# An antibody Fv against a Bacteroidota Aha1-like domain

The target is an Activator of Hsp90 ATPase homologue 1/2-like C-terminal domain-containing protein from Bacteroidota.

Target sequence: MDFKKTINVKTSNEKVFKAITTDVNKWWGNVDNKMANKIGSEFSVFFEENTEWRFVISELREFSHVTWKCIYANHSFSGLKGIKEEWLNSEIIFVCKVQKDNMVQLSFTHKGLTPDLNCYEICNAGWTHFIVNSLKQYLETGTGIPNLVNTKN

Starting Fv: VH: QVQLVQSGAEVKKPGSSVKVSCKASGYSFTDYILSWVRQAPGQGLEYLGYIRPEEDVQNYNEKFKGRVTITADKSTSTAYMELSSLRSEDTAVYYCARQSIDYLDDDDDDVWGQGTMVTVSS VL: DVVMTQSPLSLPVTLGQPASISCRSSQSLKSWWGDTFLNWFQQRPGQSPRRLIYKASELDSGVPDRFSGSGSGTDFTLKISRVEAEDVGVYYCMQGLFSPSTFGQGTKLEIK

Structure prediction before any mutation:
């Protein structure tokens, strides 16, 4: 059972698409380069303890679908073992459906993030914060709650 | 009002099993983690594990792996904890709790059941 | 398993005076998104535990503001600014970041 979250946000599908293709540092983590909104674009995100995940955009349908495929994983979190590469080859899938009254239903799926992974509970909590709180707040108010580290070691 | 009501006290022989129920009311059962915690007489609290009822996902304390089974019935809003191969050391009060260990924008209070005394004696 | 160590284990306090309970974890309880997963519970004699504090410093609803929590990383403190008779009980810290969740040994607060 892959990790999933669905949120309803008062925003436009254009703003959602921009947030998940170019504004990742506004709601999630420190990104090392500007992500282009095209298939094959790569970016890395960084967190504490030299955590780095690198993705390629593997699916892009304007304003409706974006998929990030994890092509490098270095997850480090003190007190957890065996988590380093658990995201490798997983897919992060965003599906955006326009609703009435300037509402968007955003479906988030992390395909390959399953309960048998050692990182599942910490990653479940992390994605819940970033998708349900941070991204939603960013889309509705212009201010997210990202975790930005200053170093890229 | 939010409540967790547990099944009644049990007296068991070593080697047997016990199944404690925890019926939830007053909230959306599938929106919260439900945990099991025990307390031996005169001792502190010890975590057994939890269930995410919506996903039907369990997480168990490795100390009890193979002996504890946590399940939920969404249609009755009831969780169950079954502990097998009972020993005298398993004598304790067993609690279910709705834990908000998740930091979500949901600031709901913890809710605990009244506790179920399980006594294991020969 | 993450070890949670409380101090003191027994805390006699005069009514109206402050009380302070320490909790130390064997590893940092800070998540990679910045929250700290340390909870404080109160257990009155014969009762189920009750959460007082979550995320190290956030007061649960209905908990008197004489209770406060502080700390980050590995060192945490629960304070009661003025102890009342109803505060008698055992206090536990708990970490909720690493599986399994683990509790401190408990601190028994009593009126002297």
């Amino acid at each position: 059972m892959d990790f999933k979250k669905t949120i309803n946000v008062k925003t436009s599908n254009e703003k959602v698409f921009k947030a998940i293709t170019t504004d990742v540092n506004k709601w999630w983590g420190n990104v090392d380069n500007k992500m282009a909104n095209k298939i094959g674009s790569e970016f890395s995100v960084f967190f504490e303890e030299n955590t780095e995940w690198r993705f390629v955009i593997s699916e892009l349908r304007e304003f409706s679908h974006v998929t990030w495929k994890c092509i490098y994983a270095n997850h480090s979190f003190s007190g957890l073992k065996g988590i380093k590469e658990e995201w490798l080859n997983s897919e992060i899938i965003f599906v955006c459906k326009v609703q009435k009254d300037n509402m968007v239903q955003l479906s988030f799926t992390h395909k390959g993030l399953t309960p048998d992974l050692n990182c599942y509970e910490i990653c479940n909590a992390g994605w819940t914060h970033f998708i349900v709180n941070s991204l939603k707040q960013y889309l509705e108010t212009g201010t997210g709650i990202p975790n930005l580290v200053n170093t890229k070691n | 009002q939010v409540q967790l009501v547990q099944s009644g006290a049990e007296v068991k022989k070593p080697g047997s099993s016990v199944k404690v129920s925890c019926k939830a009311s007053g909230y959306s059962f599938t929106d919260y983690i439900l945990s099991w915690v025990r307390q031996a007489p005169g001792q502190g609290l010890e975590y057994l594990g939890y269930i995410r009822p919506e996903e039907d996902v369990q997480n168990y304390n490795e100390k009890f792996k193979g002996r504890v089974t946590i399940t939920a019935d969404k249609s009755t809003s009831t969780a169950y904890m079954e502990l097998s191969s009972l020993r005298s050391e398993d004598t304790a009060v067993y609690y279910c709790a709705r834990q908000s260990i998740d930091y979500l924008d949901d600031d709901d209070d913890d809710v605990w059941g009244q506790g179920t005394m399980v006594t294991v004696s020969s | 398993d993450v070890v949670m160590t409380q101090s003191p284990l027994s805390l006699p306090v005069t009514l109206g005076q402050p009380a302070s309970i320490s909790c130390r974890s064997s590893q940092s309880l800070k998540s990679w998104w910045g929250d700290t997963f340390l909870n404080w519970f109160q257990q009155r004699p014969g009762q189920s535990p009750r959460r007082l504090i979550y995320k190290a410093s956030e007061l649960d609803s209905g908990v008197p503001d004489r209770f406060s929590g502080s700390g980050s990383g590995t060192d945490f403190t629960l304070k009661i600014s003025r102890v009342e008779a109803e505060d008698v009980g055992v206090y536990y810290c708990m970490q909720g970041l690493f599986s399994p969740s683990t509790f401190g040994q408990g601190t028994k607060l009593e009126i002297k």

The site on the target combines a helical stretch, including Y120, E121, I122, A125, H129 and F130, with a loop from H75 to L80. Strand residue F47 and loop residues P115 and N147 add to this surface.

Binder residues are marked VH or VL, unmarked residues are the target's, and numbering is sequential along each chain. Every structure and outcome here comes from computation rather than measurement. Each variant is made from the best design so far, the parent, and compared with it.

## The VL tryptophans and the surrounding loops

Variant 1 combines VL W33N in CDR-L1 with VL F98V in CDR-L3. The starting Fv cannot be placed reliably on the target, so neither aromatic has contacts we can assign. The mutant is predicted to bind less avidly than the parent. Its placement is also uncertain, leaving the loss unexplained.

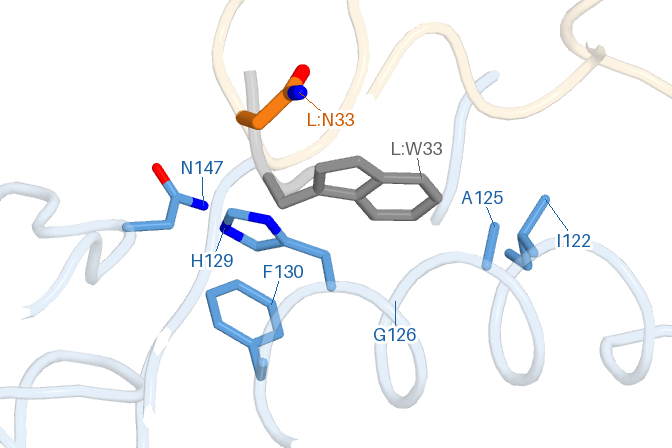
VL W33N near target I122, A125, H129 and F130, with the old side chain gray, the new one orange and target residues blue. These views use one predicted model apiece and draw its polar contacts as dashes; the text goes by what most predictions agree on, which may be fewer bonds.

Variant 2 pairs VH Y103M in CDR-H3 with VL W33F, again at positions without known partners. Predicted affinity is compromised. A flexible thioether and a smaller ring keep both positions hydrophobic, but no dependable binding mode emerges.

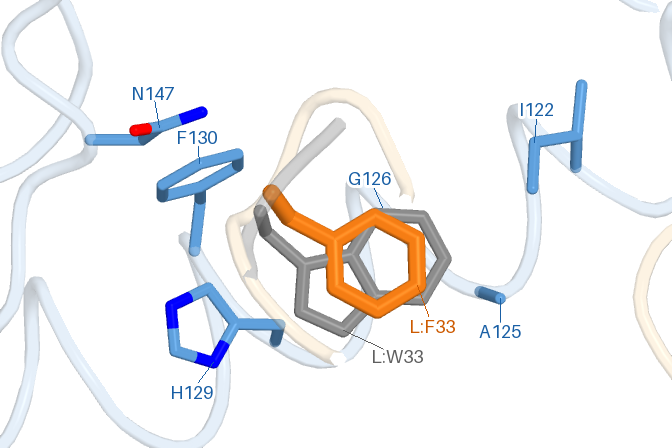
VL W33F beside target I122, A125, H129 and F130.

Variant 3 carries VH R52G and E55D in CDR-H2, plus VL W32M and L97H. Relative to the unplaced parent, the set seems to disfavor complex formation in the model. It removes a positive charge and a large aromatic, but without a trustworthy structure we cannot say which change matters.

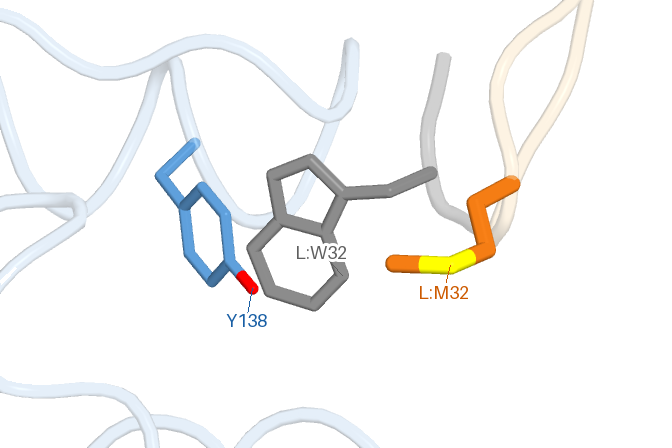
VL W32M near target Y138, with the old binder superposed on the new pose.

Variant 4 makes VH D105Y together with VL W32F, W33F and F98V, shrinking both indoles to phenyl rings. This binder is expected to stick to the target less well than the parent. Its contacts are unresolved too, and the starting Fv remains the parent.

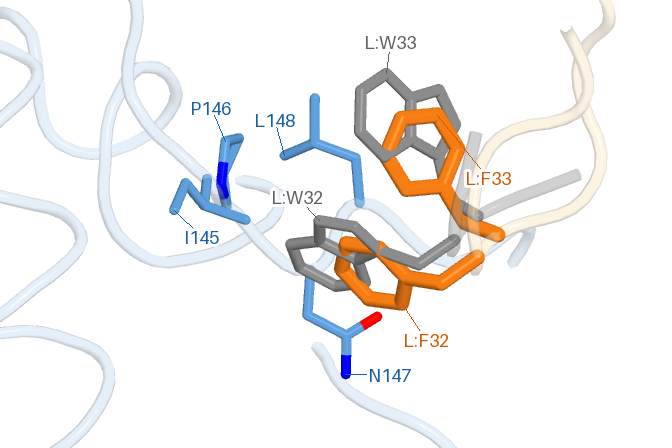
VL W32F and W33F near target I145, P146, N147 and L148, with the old binder superposed on the new pose.

Variant 5 replaces two aromatics of undefined role through VH Y103R and VL F98V. Grafting these onto the parent greatly improves its predicted grip, and both are carried forward. The Fv now has a defined pose, with VL V98 against G79 and VH R103 lacking a consistent partner. A compact valine may fit against the glycine's exposed backbone better than phenylalanine does. Neither substitution is isolated, however, and VL F98V also appears in the unsuccessful variants 1 and 4.

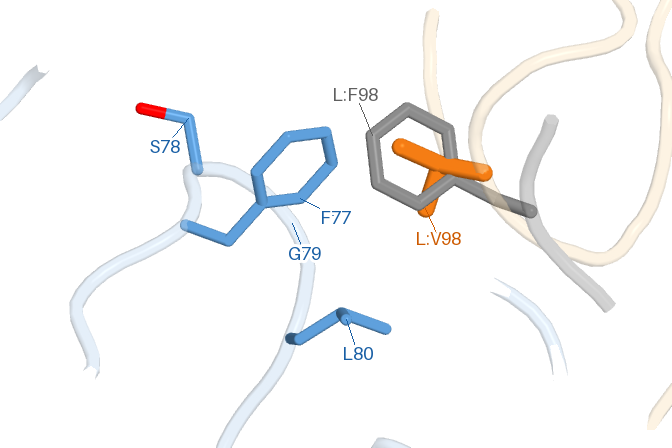
VL F98V beside target F77, S78, G79 and L80.

## The helical face and its VH and VL partners

Variant 6 introduces VH R52N and VL W33I. In the parent, VH R52 forms a salt bridge with E121, while VL W33 lies across I122, A125, G126, H129 and F130. The pair is predicted to impair binding severely, and the pose becomes uncertain. Asparagine cannot supply the charge and isoleucine lacks the indole's broad face, so either could be responsible.

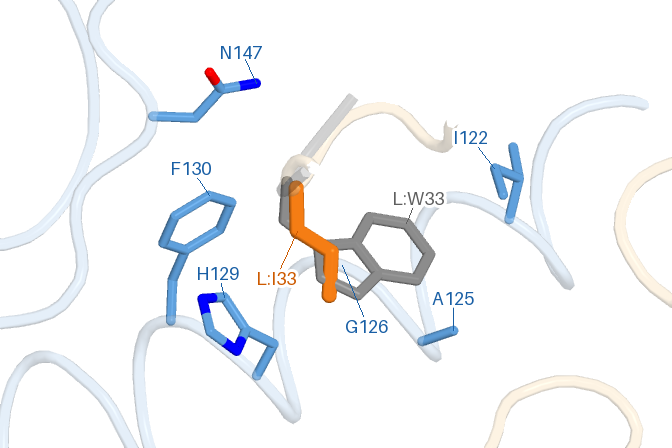
VL W33I by target I122, A125, H129 and F130, with the variant superposed on the parent's pose.

Variant 7 makes VH Y50D, V57I, N59Y and L104G. VH Y50 hydrogen-bonds to E121, VH V57 meets P115 and VH L104 meets N133, while VH N59 has no regular partner. The mutant should bind far less avidly than the parent, according to the model. No reliable placement survives. Putting a carboxylate where tyrosine engages the acidic E121 is a plausible cause, although glycine could also loosen CDR-H3.

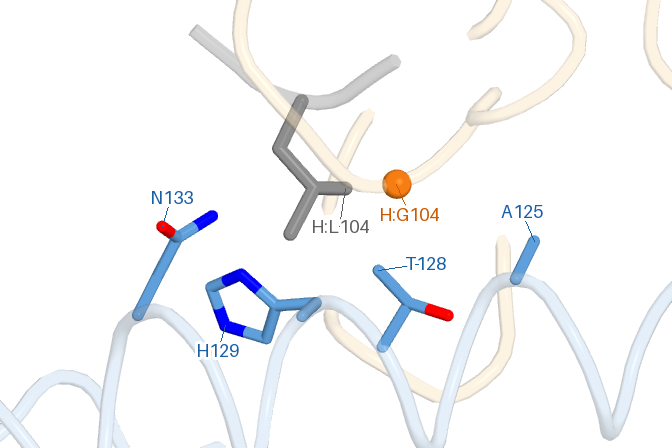
VH L104G near target A125, T128, H129 and N133.

Variant 8 combines VH L104G with VL Q27D, K30D and W33S. VH L104 and VL W33 make the contacts just described, VL Q27 hydrogen-bonds to the backbone of S78, and VL K30 grazes E48 and F77. Computed affinity is badly compromised, and the Fv has no settled orientation. The likely costs are lost nonpolar surface and a new negative charge near E48.

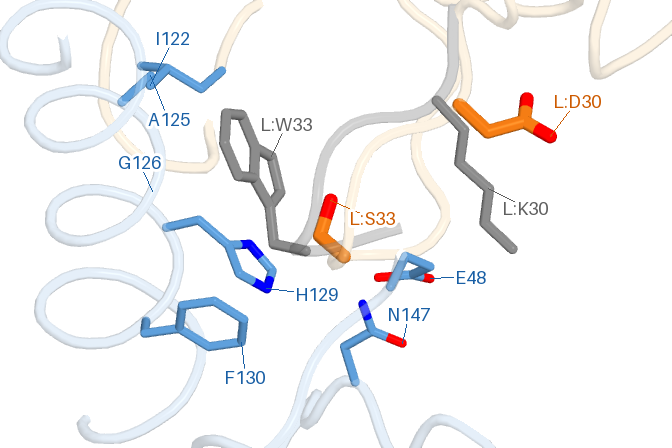
VL W33S and K30D near target E48, I122, H129 and F130, with the variant superposed on the parent's pose.

## CDR-L1 and the aromatic patch around F47, F77 and F130

Variant 9 carries VH L34I and D105Y with VL W32F and W33F. Neither VH residue consistently reaches the target. VL W33 covers the helix, and VL W32 sits against F47, F77, G126 and F130, with a backbone hydrogen bond to N147. Relative to the parent, these substitutions strongly disfavor the modelled complex. New contacts cannot be assigned. Simply keeping both VL positions aromatic may be insufficient, though the VH changes could contribute.

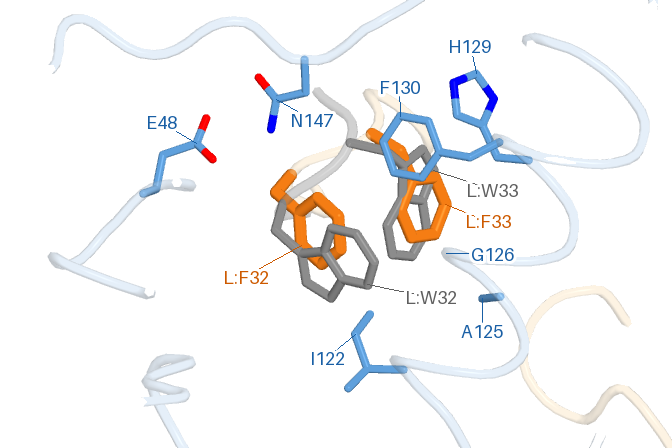
VL W32F and W33F among target E48, I122, H129, F130 and N147.

Variant 10 pairs VH L104V, at the N133 contact, with VL W33F on the helix. This binder is predicted to hold the target less well than the parent. VH V104 now touches T128, and VL F33 keeps A125, G126, H129 and F130 but loses I122. Next door, VL W32 trades F77 for W53. Reduced CDR-L1 coverage of I122 and F77 may explain the decline, as may the shorter VH side chain.

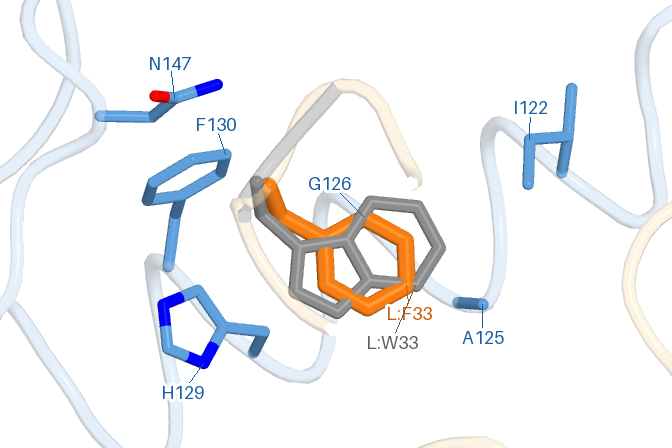
VL W33F with target I122, A125, G126, H129 and F130.

Variant 11 makes VL W32I and L97F, changing two residues that both lean on F77. Adding them to the parent greatly loosens its predicted grip and leaves the pose undefined. A branched isoleucine may fill the aromatic patch poorly, while the larger phenylalanine could crowd F77.

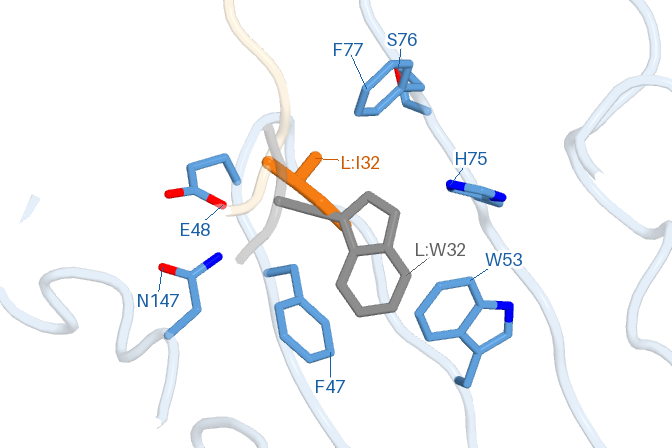
VL W32I among target F47, W53, H75 and F77.

Variant 12 introduces VL W32Y and W33H, replacing the indoles on the aromatic patch and the helix. The prediction is that this improves binding, and the variant becomes the parent. VL Y32 retains F47, F77 and the backbone bond to N147, gives up G126 and F130, reaches I122 and adds a hydrogen bond to H75. VL H33 covers just A125 and H129. Elsewhere, VH R52 gains Y120, VH E55 meets P115 and VH D102 hydrogen-bonds to N124.

Tyrosine plausibly suits a nonpolar patch with a histidine at its edge. Unlike variant 10, this pair also keeps CDR-L1 on both I122 and F77, which may make a smaller ring at VL 33 affordable. The credit belongs to the two substitutions jointly.

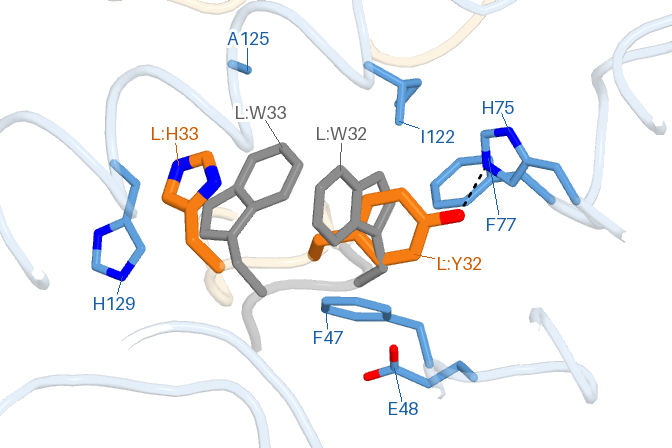
VL W32Y and W33H with target F47, H75, F77, I122, A125 and H129.

## The VH residues around E121

Variant 13 makes VH R52L, E55Y and R103L with VL S31I. In this parent, both arginines form salt bridges with E121, and VH R52 also rests on Y120. VH E55 contacts P115, and VL S31 brushes F77. The mutant is expected to bind far less avidly, and it cannot be placed with confidence. Leucine preserves some of arginine's aliphatic character but none of its charge, so losing the salt bridges is the likeliest explanation.

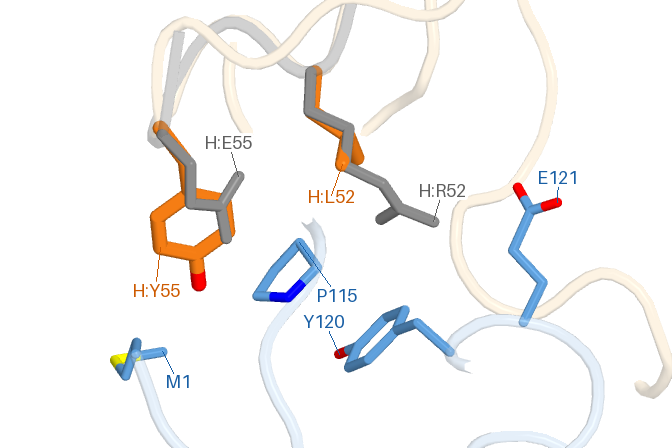
VH R52L and E55Y near target P115, Y120 and E121, with the variant superposed on the parent's pose.

Variant 14 combines VH Y50F and R103E, at residues that give E121 a hydrogen bond and a salt bridge, respectively. Predicted affinity falls sharply. The Fv adopts a different pose, with VH F50 against I39 and G40 and VH E103 against K38. Removing the hydroxyl while reversing the charge probably makes the original arrangement around E121 unfavorable.

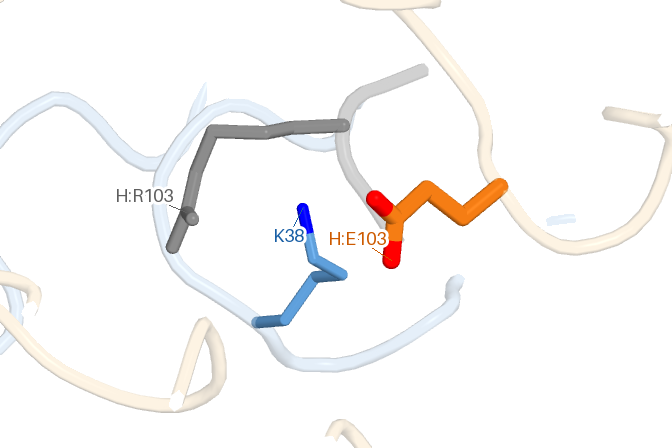
VH R103E beside target K38, with the old binder superposed on the new pose.

## The rim of the interface

Variant 15 carries VH Q99R with VL S31A, A56V and S99P. VH Q99 and VL A56 make no persistent contact, while VL S31 skims F77 and VL S99 skims E121. Relative to the parent, the set is predicted to favor complex formation, and all four substitutions are kept. VL A31 still only brushes F77, VL P99 lightly touches G79, L80 and E121, and the other two remain without steady partners. These contacts do not explain the gain. Proline might stiffen CDR-L3 in a useful shape, but that is conjecture.

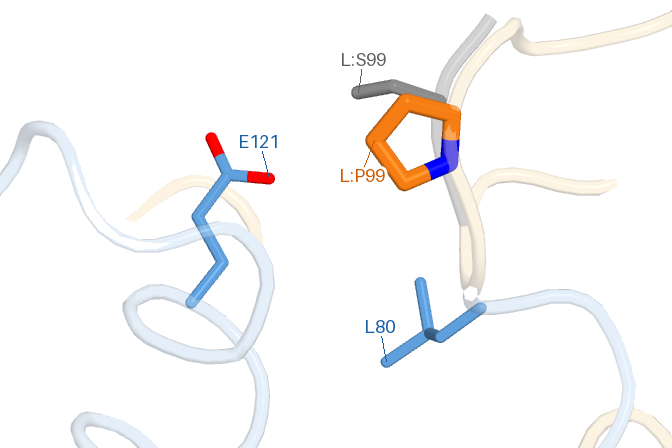
VL S99P near target L80 and E121.

Variant 16 makes VH S100P and D106E, at CDR-H3 positions with no lasting target contact. This binder is expected to stick about as well as the parent, which is retained. Neither new residue engages the target, but their neighbors rearrange. VH R99 gains a salt bridge to E121, and VH D102 exchanges its N124 hydrogen bond for a salt bridge to K5. VH R103 shifts its packing from E121 to A125, and VH L104 loses I122. The gains and losses may roughly cancel.

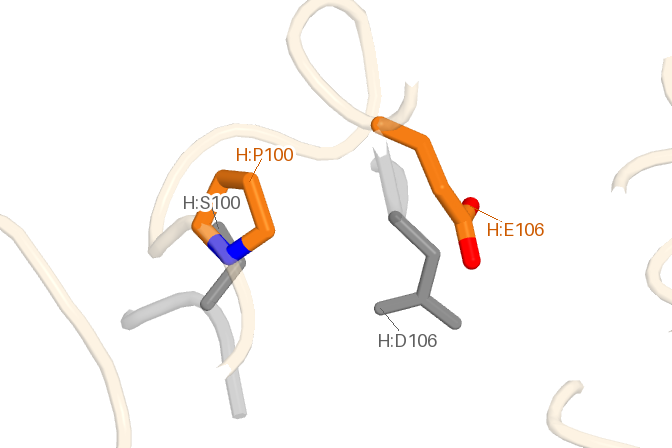
VH S100P and D106E, with no target residue close enough to be drawn.

## The assembled interface

The best design is variant 15, which has a confidently modelled interface and is predicted to bind far better than the starting Fv. It carries VH Q99R and Y103R, and VL S31A, W32Y, W33H, A56V, F98V and S99P.

Final Fv: VH: QVQLVQSGAEVKKPGSSVKVSCKASGYSFTDYILSWVRQAPGQGLEYLGYIRPEEDVQNYNEKFKGRVTITADKSTSTAYMELSSLRSEDTAVYYCARRSIDRLDDDDDDVWGQGTMVTVSS VL: DVVMTQSPLSLPVTLGQPASISCRSSQSLKAYHGDTFLNWFQQRPGQSPRRLIYKVSELDSGVPDRFSGSGSGTDFTLKISRVEAEDVGVYYCMQGLVPPSTFGQGTKLEIK

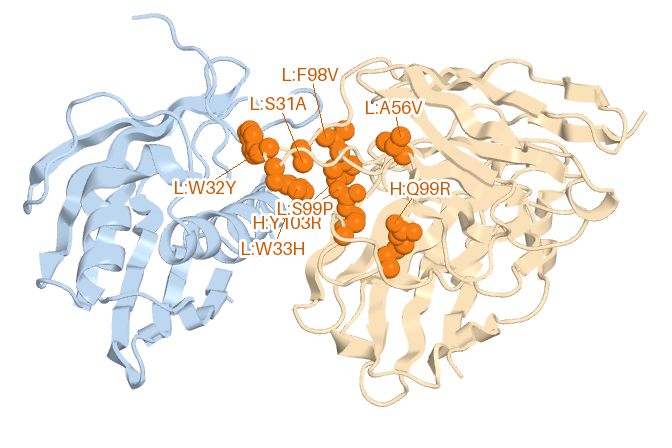
The whole final complex, with the target pale blue, the binder pale orange and side chains that differ from the start as orange spheres.

The predictions favor a binder that surrounds E121 with positive charge and hydrogen-bond donors: arginines at VH 52 and VH 103, and tyrosine at VH 50. Around this center, VH E55 and V57 rest on P115, VH D102 hydrogen-bonds to N124, and VH L104 offers an aliphatic surface to I122 and A125.

On the VL side, they favor rings with polar groups, namely tyrosine at VL 32 among F47, H75, F77 and I122, paired with histidine at VL 33 against A125 and H129. The loop from F77 to L80 suits the modest aliphatic side chains of VL L97 and V98, with VL Q27 bonding to the S78 backbone.

The predictions argue against acidic residues or lost arginines near E121, glycine at VH 104, and phenylalanine or nonaromatic residues at VL 32 and VL 33. Each of these appears only alongside other substitutions, so the warnings are firmer for the combinations than for any single position.